# An antibody Fv against an Acholeplasmataceae cytosolic protein

The surface covered by the binder lay around the N-terminus of a cytosolic protein from an Acholeplasmataceae bacterium. It combined loops and short helical stretches, with aromatic, polar and charged side chains close together.

Target sequence: MMRFSDYFRNDFETSDNHYLPELRTRYYRCRNEAAMEQVLNVAKAENAKIRDVNDVHNEIFFETPKYSCIATVISPTLTETAVDFKVTTNKLLPMGAGRKIIMRLYEMLNQKLPFKGVGLYK

Starting Fv: VH: EVHLVESGGALVKPGGSLKLSCAASGFTVSDYVMSWVRQTPDKRLEWVATISTGSGSTYYPDSVKGQFTISRDNAKNTLYLQMSSLKSEDTAMYYCSINDHGIGNYWGQGTSVTVSS VL: DVLMTQTPLSLPVSLGDQASISCKSSQSLVDDDGNIILEWYLQKPGQSPKLLVYKVSTRESGVPDRFSGSGSGTDFTLKISRVEAEDLGTYYCFQLKNGRPAFGGGTKLEIK

All structures and outcomes here were computed, and no affinity was measured. Binder residues are marked HC (heavy chain) or LC (light chain) and numbered sequentially along each chain; unmarked residues belong to the target. A script chose the mutations, and each variant was compared with the parent, the best design up to that point. The starting Fv could not be placed reliably on the target.

## The CDR3 loops and CDR-L1

Predicted affinity for the target after LC Glu39Lys + LC Arg100Asn: reduced. These mutations reversed a charge in CDR-L1 and removed one from CDR-L3. Neither parent nor variant docked convincingly, so no contact could explain the decline.

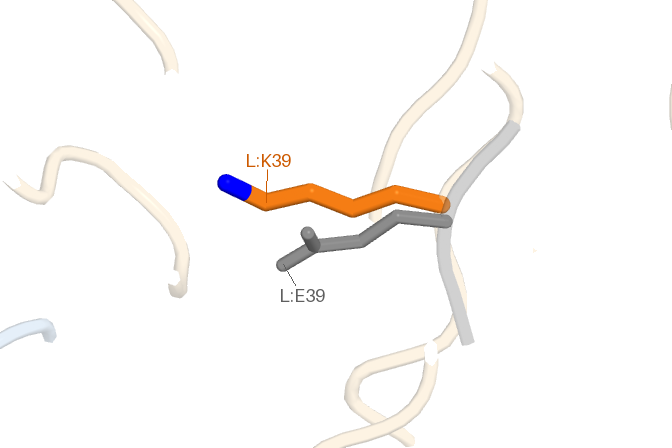
LC Glu39Lys, with the old binder overlaid on the new pose, old side chain gray and new orange; target residues, blue in the close-ups, are too distant to appear here. Dashes in these pictures mark polar contacts in a single prediction; the discussion ignores those that don't recur across predictions.

Once HC Asp100Gln + HC Ile103Val was introduced, the modelled interaction weakened. CDR-H3 lost a negative charge and a little hydrophobic bulk. The binding mode remained unresolved, leaving the cause unknown, and the starting Fv stayed the parent.

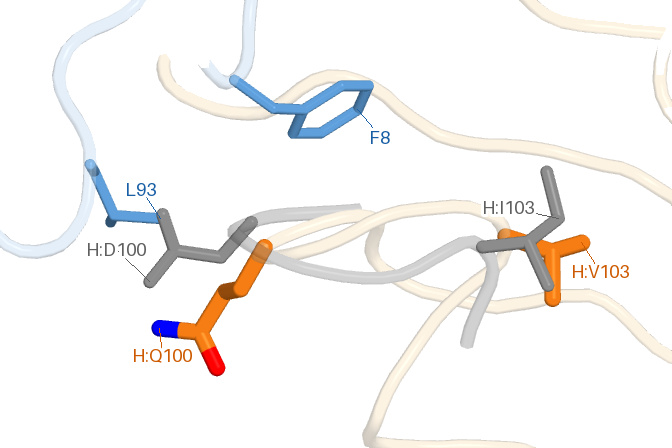
HC Asp100Gln + HC Ile103Val near target Phe8 and Leu93, with the old binder overlaid on the new pose.

With HC Asn99Leu + LC Asp32Glu in the binder, predicted binding improved greatly. A defined pose emerged, in which HC Leu99 of CDR-H3 rested against target Phe4 and LC Glu32 of CDR-L1 formed a salt bridge with Lys100. Leucine suits an aromatic neighbour, and glutamate reaches farther than aspartate, so either could have helped. Both were carried forward.

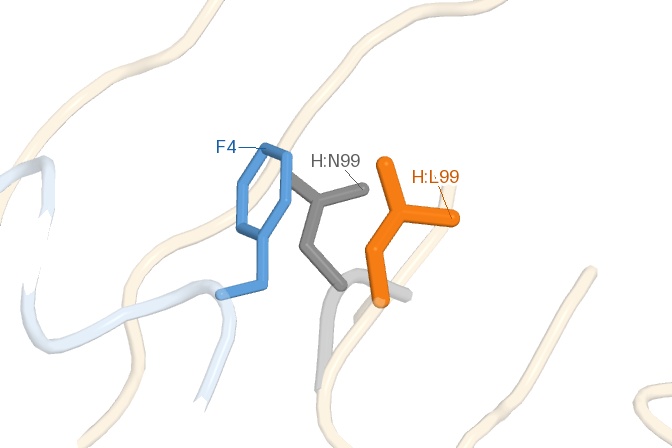
HC Asn99Leu beside target Phe4.

## CDR-H2 and the contacts around Met1

The HC Ser52Ala + HC Leu99Ile variant was scored; the computed verdict was strongly detrimental. In the parent, HC Ser52 of CDR-H2 had grazed Phe8 and Arg9, while HC Leu99 lay against Phe4. The variant had no dependable pose. Losing the hydroxyl, or branching the side chain closer to the CDR-H3 backbone, may have spoiled the fit.

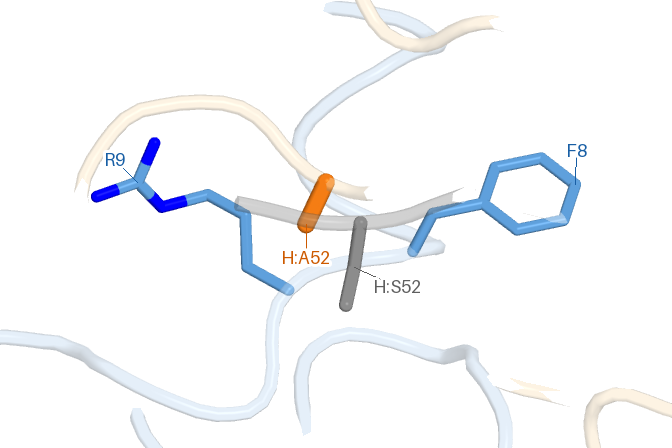
HC Ser52Ala with target Phe8 and Arg9.

By prediction, HC Thr53Trp + LC Tyr54Gly left the binder holding the target far less tightly. HC Thr53 had sat at the edge of Arg9 and Asp11, and the framework residue LC Tyr54 had packed against Met1. Again the pose dissolved. Plausibly, a bulky indole crowded a polar site, or glycine left the methionine without a surface to rest on.

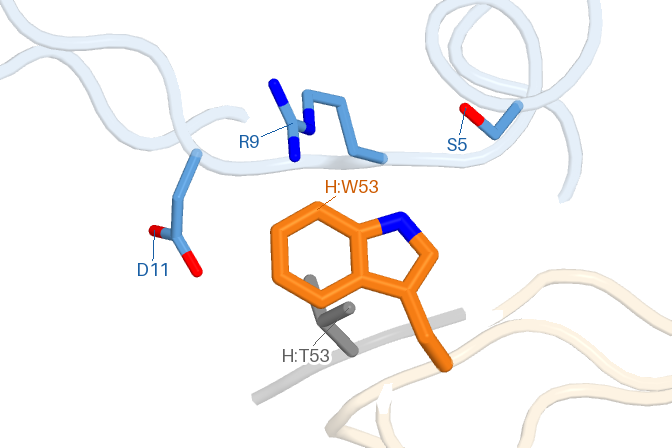
HC Thr53Trp with target Ser5, Arg9 and Asp11.

Predicted affinity after LC Asp31Val + LC Thr58Pro: reduced. LC Pro58 in CDR-L2 packed against Met1, which threonine had only brushed. However, valine could not replace the hydrogen bond from LC Asp31 to Tyr7, and nearby LC Asp33 lost its salt bridge with Lys100. The polar losses in CDR-L1 seemingly outweighed the extra packing, and the parent was kept.

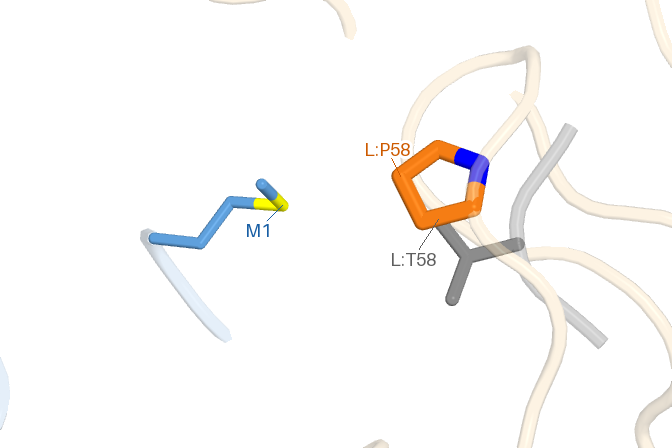
LC Thr58Pro beside target Met1.

## CDR-H3 along the N-terminal helix

Once HC Leu99Asn + HC Gly102Glu was introduced, the modelled interaction strengthened. The restored HC Asn99 still lay against Phe4, as leucine had, but also hydrogen-bonded to Arg3 and, through its backbone, to Ser5. HC Asp100 gave up its hydrogen bonds to Phe4 and Ser5. Meanwhile, HC Ser52 bonded to the backbone of Phe8 and Asn10, and HC Val33 met Arg9.

Position HC 102 had no lasting target contact before or after, so any contribution was probably indirect. This variant became the parent. It also showed that the leucine was dispensable for a defined pose, since only LC Glu32 and HC Glu102 now differed from the start.

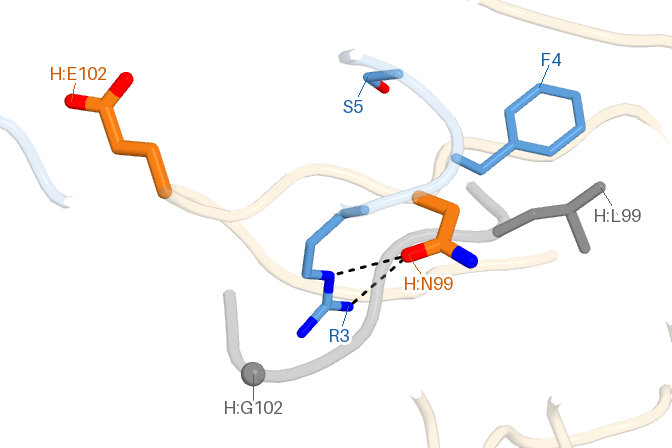
HC Leu99Asn + HC Gly102Glu with target Arg3, Phe4 and Ser5.

With HC Asp100Asn + LC Pro101Asp in the binder, predicted binding weakened sharply. HC Asp100 had been in light contact with Arg3, Ser5 and Arg9, and LC Pro101 of CDR-L3 had packed against Phe4 and Phe8. No reliable pose survived. Removing a negative charge near arginines and placing one against aromatic rings were both likely liabilities.

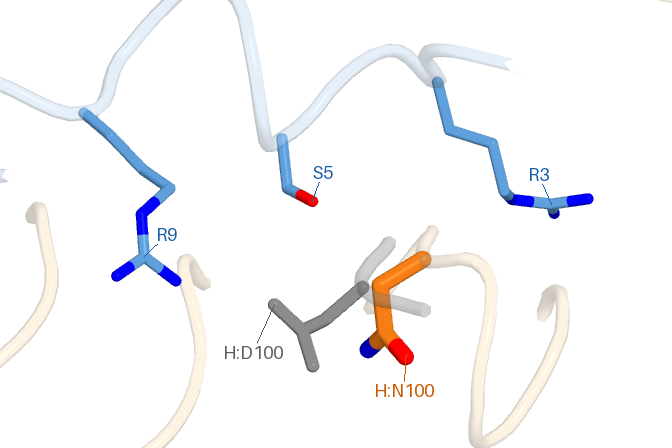
HC Asp100Asn with target Arg3, Ser5 and Arg9.

Scoring HC Ser35Leu + HC Asp100Asn gave a strongly detrimental prediction. HC Leu35 in CDR-H1 packed against Phe4, which serine had scarcely reached. HC Asn100 exchanged the aspartate's loose contacts for a hydrogen bond to Asp6, as HC His101 also bonded to that residue. Yet LC Pro101 lost its packing on Phe4, and LC Glu32 its packing on Lys100. The new contacts may have come from a shifted, poorer fit. Both variants carrying HC Asn100 had fared badly, although neither isolated it.

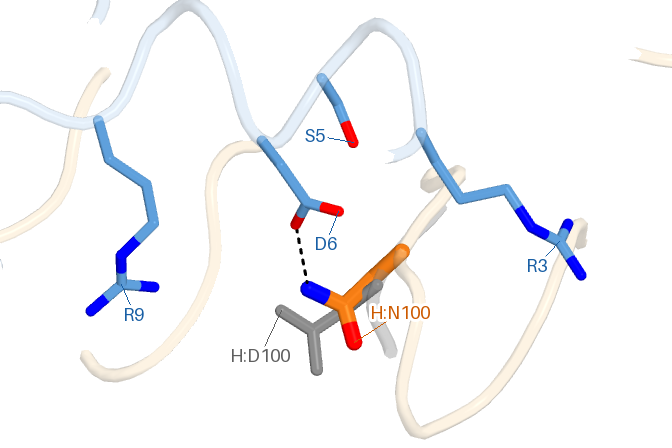
HC Asp100Asn with target Arg3, Ser5, Asp6 and Arg9.

## CDR-H2 and the light-chain aromatic contacts

In the model, HC Ser52Leu + HC Ser57Thr left the binder attached much less tightly. HC Ser52 had hydrogen-bonded to the Phe8 backbone and to Asn10, and HC Ser57 had rested against Lys91. The variant could not be docked with confidence. Leucine, like alanine earlier, lacked the hydroxyl at HC 52, which suggested a role for that group, though the threonine might have contributed.

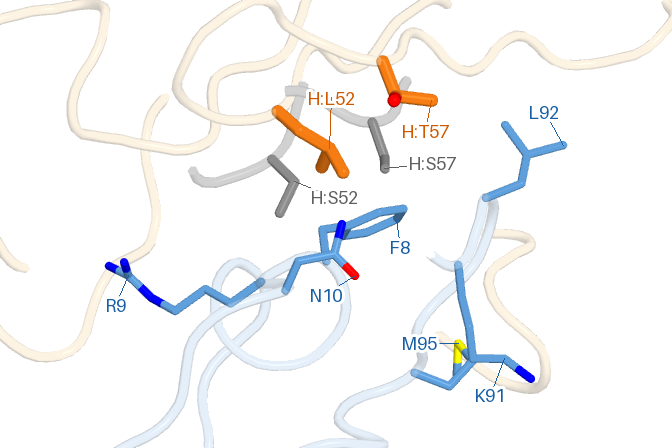
HC Ser52Leu + HC Ser57Thr with target Phe8, Arg9, Asn10, Lys91, Leu92 and Met95.

Predicted affinity after LC Ile37Tyr + LC Leu96Trp: essentially unchanged. In CDR-L1, LC Ile37 had packed against Met2 and Tyr7, whereas tyrosine only skimmed Met2. In CDR-L3, LC Trp96 kept leucine's contacts with Phe4 and Tyr7 but traded Phe8 for Arg3. New backbone hydrogen bonds to Ser5 and Arg9 came alongside lost bonds to Asn10 and Tyr19. The larger rings appeared to rearrange the interface without net benefit, and they were not retained.

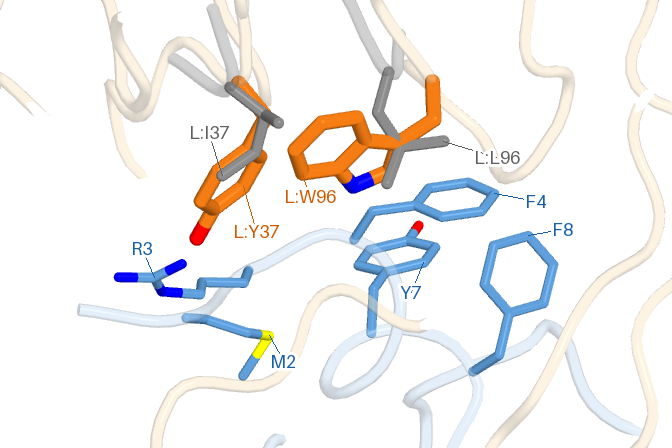
LC Leu96Trp + LC Ile37Tyr with target Met2, Arg3, Phe4, Tyr7 and Phe8.

Once HC Ser57Gly + LC Leu38Phe was introduced, the computed interaction strengthened. HC Gly57 lost the serine's contact with Lys91 and just touched Met95, while neither side chain at LC 38 engaged the target steadily. The gains lay nearby: HC Thr53 bonded to the Asn10 backbone, LC Asn35 packed against Met2, and LC Ile37 reached Arg3. A few contacts lapsed, including LC Pro101 with Phe8. The mutations may have let CDR-H2 and CDR-L1 settle differently, and both entered the parent.

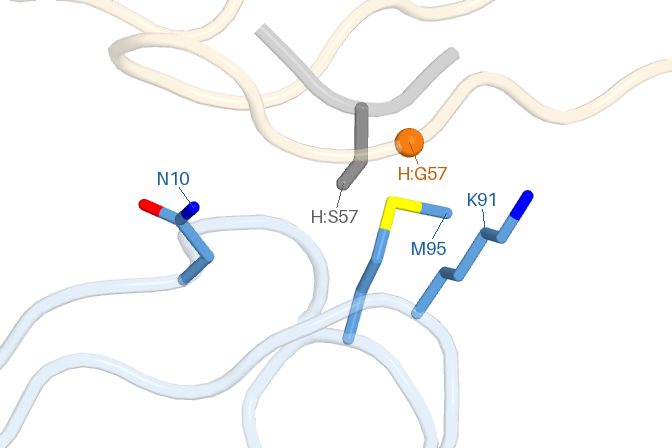
HC Ser57Gly with target Asn10, Lys91 and Met95.

## CDR-H3 between Arg3 and Arg9

With HC Asn99Gly + LC Phe38Leu in the binder, predicted binding weakened. Glycine kept only a faint contact with Ser5, giving up the asparagine's hydrogen bonds and its packing on Phe4. The salt bridge that HC Asp100 made with Arg9 in this parent also broke, although LC Pro101 regained Phe8. The contacts pointed toward HC 99, but the reversion at LC 38, still without steady target contact, could also have mattered.

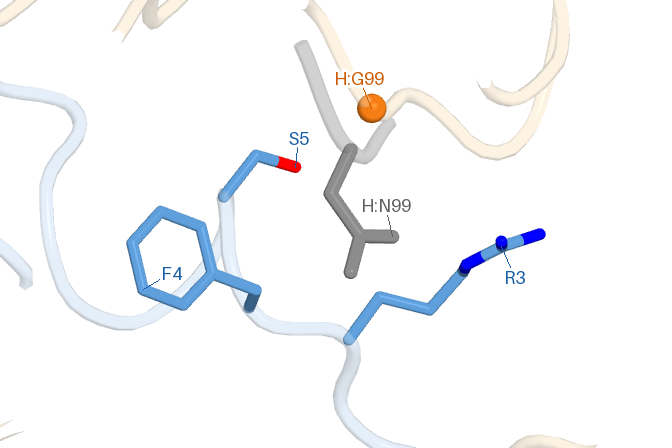
HC Asn99Gly with target Arg3, Phe4 and Ser5.

The HC Asp100Glu + LC Val30Glu variant was scored; the computed verdict was inconsequential. HC Glu100 preserved the salt bridge with Arg9 and added a hydrogen bond and packing at Ser5, while HC Asn99 lost its main-chain pairing with that serine. LC 30 made no stable contact as either residue. Either acid seemed acceptable at HC 100, and the parent stayed.

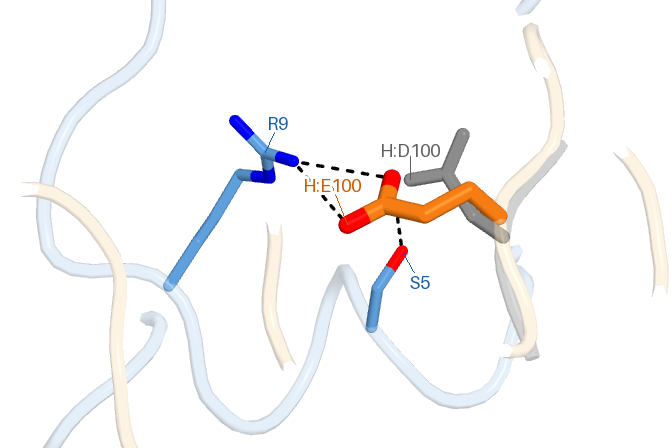
HC Asp100Glu with target Ser5 and Arg9.

By prediction, HC Asn99Arg + LC Tyr54Ser left the binder gripping the target far less tightly. HC Arg99 still packed against Phe4 but lost the hydrogen bonds to Arg3 and Ser5. LC Ser54 gave up the tyrosine's contacts with Met1 and Arg3. The salt bridges from HC Asp100 to Arg9 and from LC Glu60 to Arg3 also disappeared. Added positive charge near target arginines and the missing ring were both plausible causes.

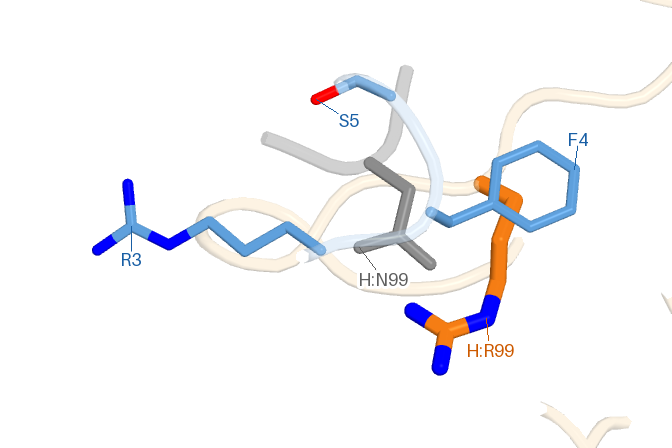
HC Asn99Arg with target Arg3, Phe4 and Ser5.

## The resulting interface

The best design carried HC Ser57Gly + HC Gly102Glu + LC Asp32Glu + LC Leu38Phe. It was predicted to bind far better than the start, with moderate confidence in the interface. Of these substitutions, only LC Glu32 made a firm direct contact.

Final Fv: VH: EVHLVESGGALVKPGGSLKLSCAASGFTVSDYVMSWVRQTPDKRLEWVATISTGSGGTYYPDSVKGQFTISRDNAKNTLYLQMSSLKSEDTAMYYCSINDHEIGNYWGQGTSVTVSS VL: DVLMTQTPLSLPVSLGDQASISCKSSQSLVDEDGNIIFEWYLQKPGQSPKLLVYKVSTRESGVPDRFSGSGSGTDFTLKISRVEAEDLGTYYCFQLKNGRPAFGGGTKLEIK

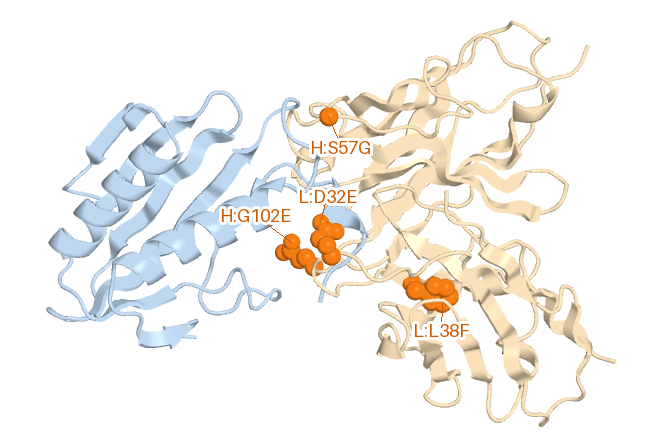
The whole final complex, with the target pale blue, the binder pale orange and side chains that differ from the start as orange spheres.

Mutations always came in pairs, so preferences at single positions remained inferences. The predictions favored nonpolar cover for target Phe4, Tyr7 and Phe8, supplied by LC Phe94, LC Leu96, LC Pro101, HC Val33 and HC Tyr59. They also favored an aromatic ring at LC 54, against Met1 and Arg3.

Around this core, the models preferred acids facing the target's basic residues: LC Glu32 at Lys100, LC Asp33 at Arg99 and Lys100, LC Glu60 at Arg3, and aspartate or glutamate at HC 100 for Arg9. Compact polar side chains supplied hydrogen bonds, with HC Asn99 at Arg3 and Ser5, HC Ser52 and HC Thr53 along Phe8 to Asp11, and LC Asp31 at Tyr7.

The predictions argued against neutralizing HC 100 or LC 31, replacing the hydroxyl residues at HC 52 and HC 53, shrinking LC Tyr54, or putting a charge at LC 101. At HC 99, asparagine and leucine appeared in improved variants, whereas isoleucine, glycine and arginine appeared only in poorer ones. Extra bulk around Phe4 brought no predicted gain; the favored designs kept its existing packing and the surrounding polar contacts intact.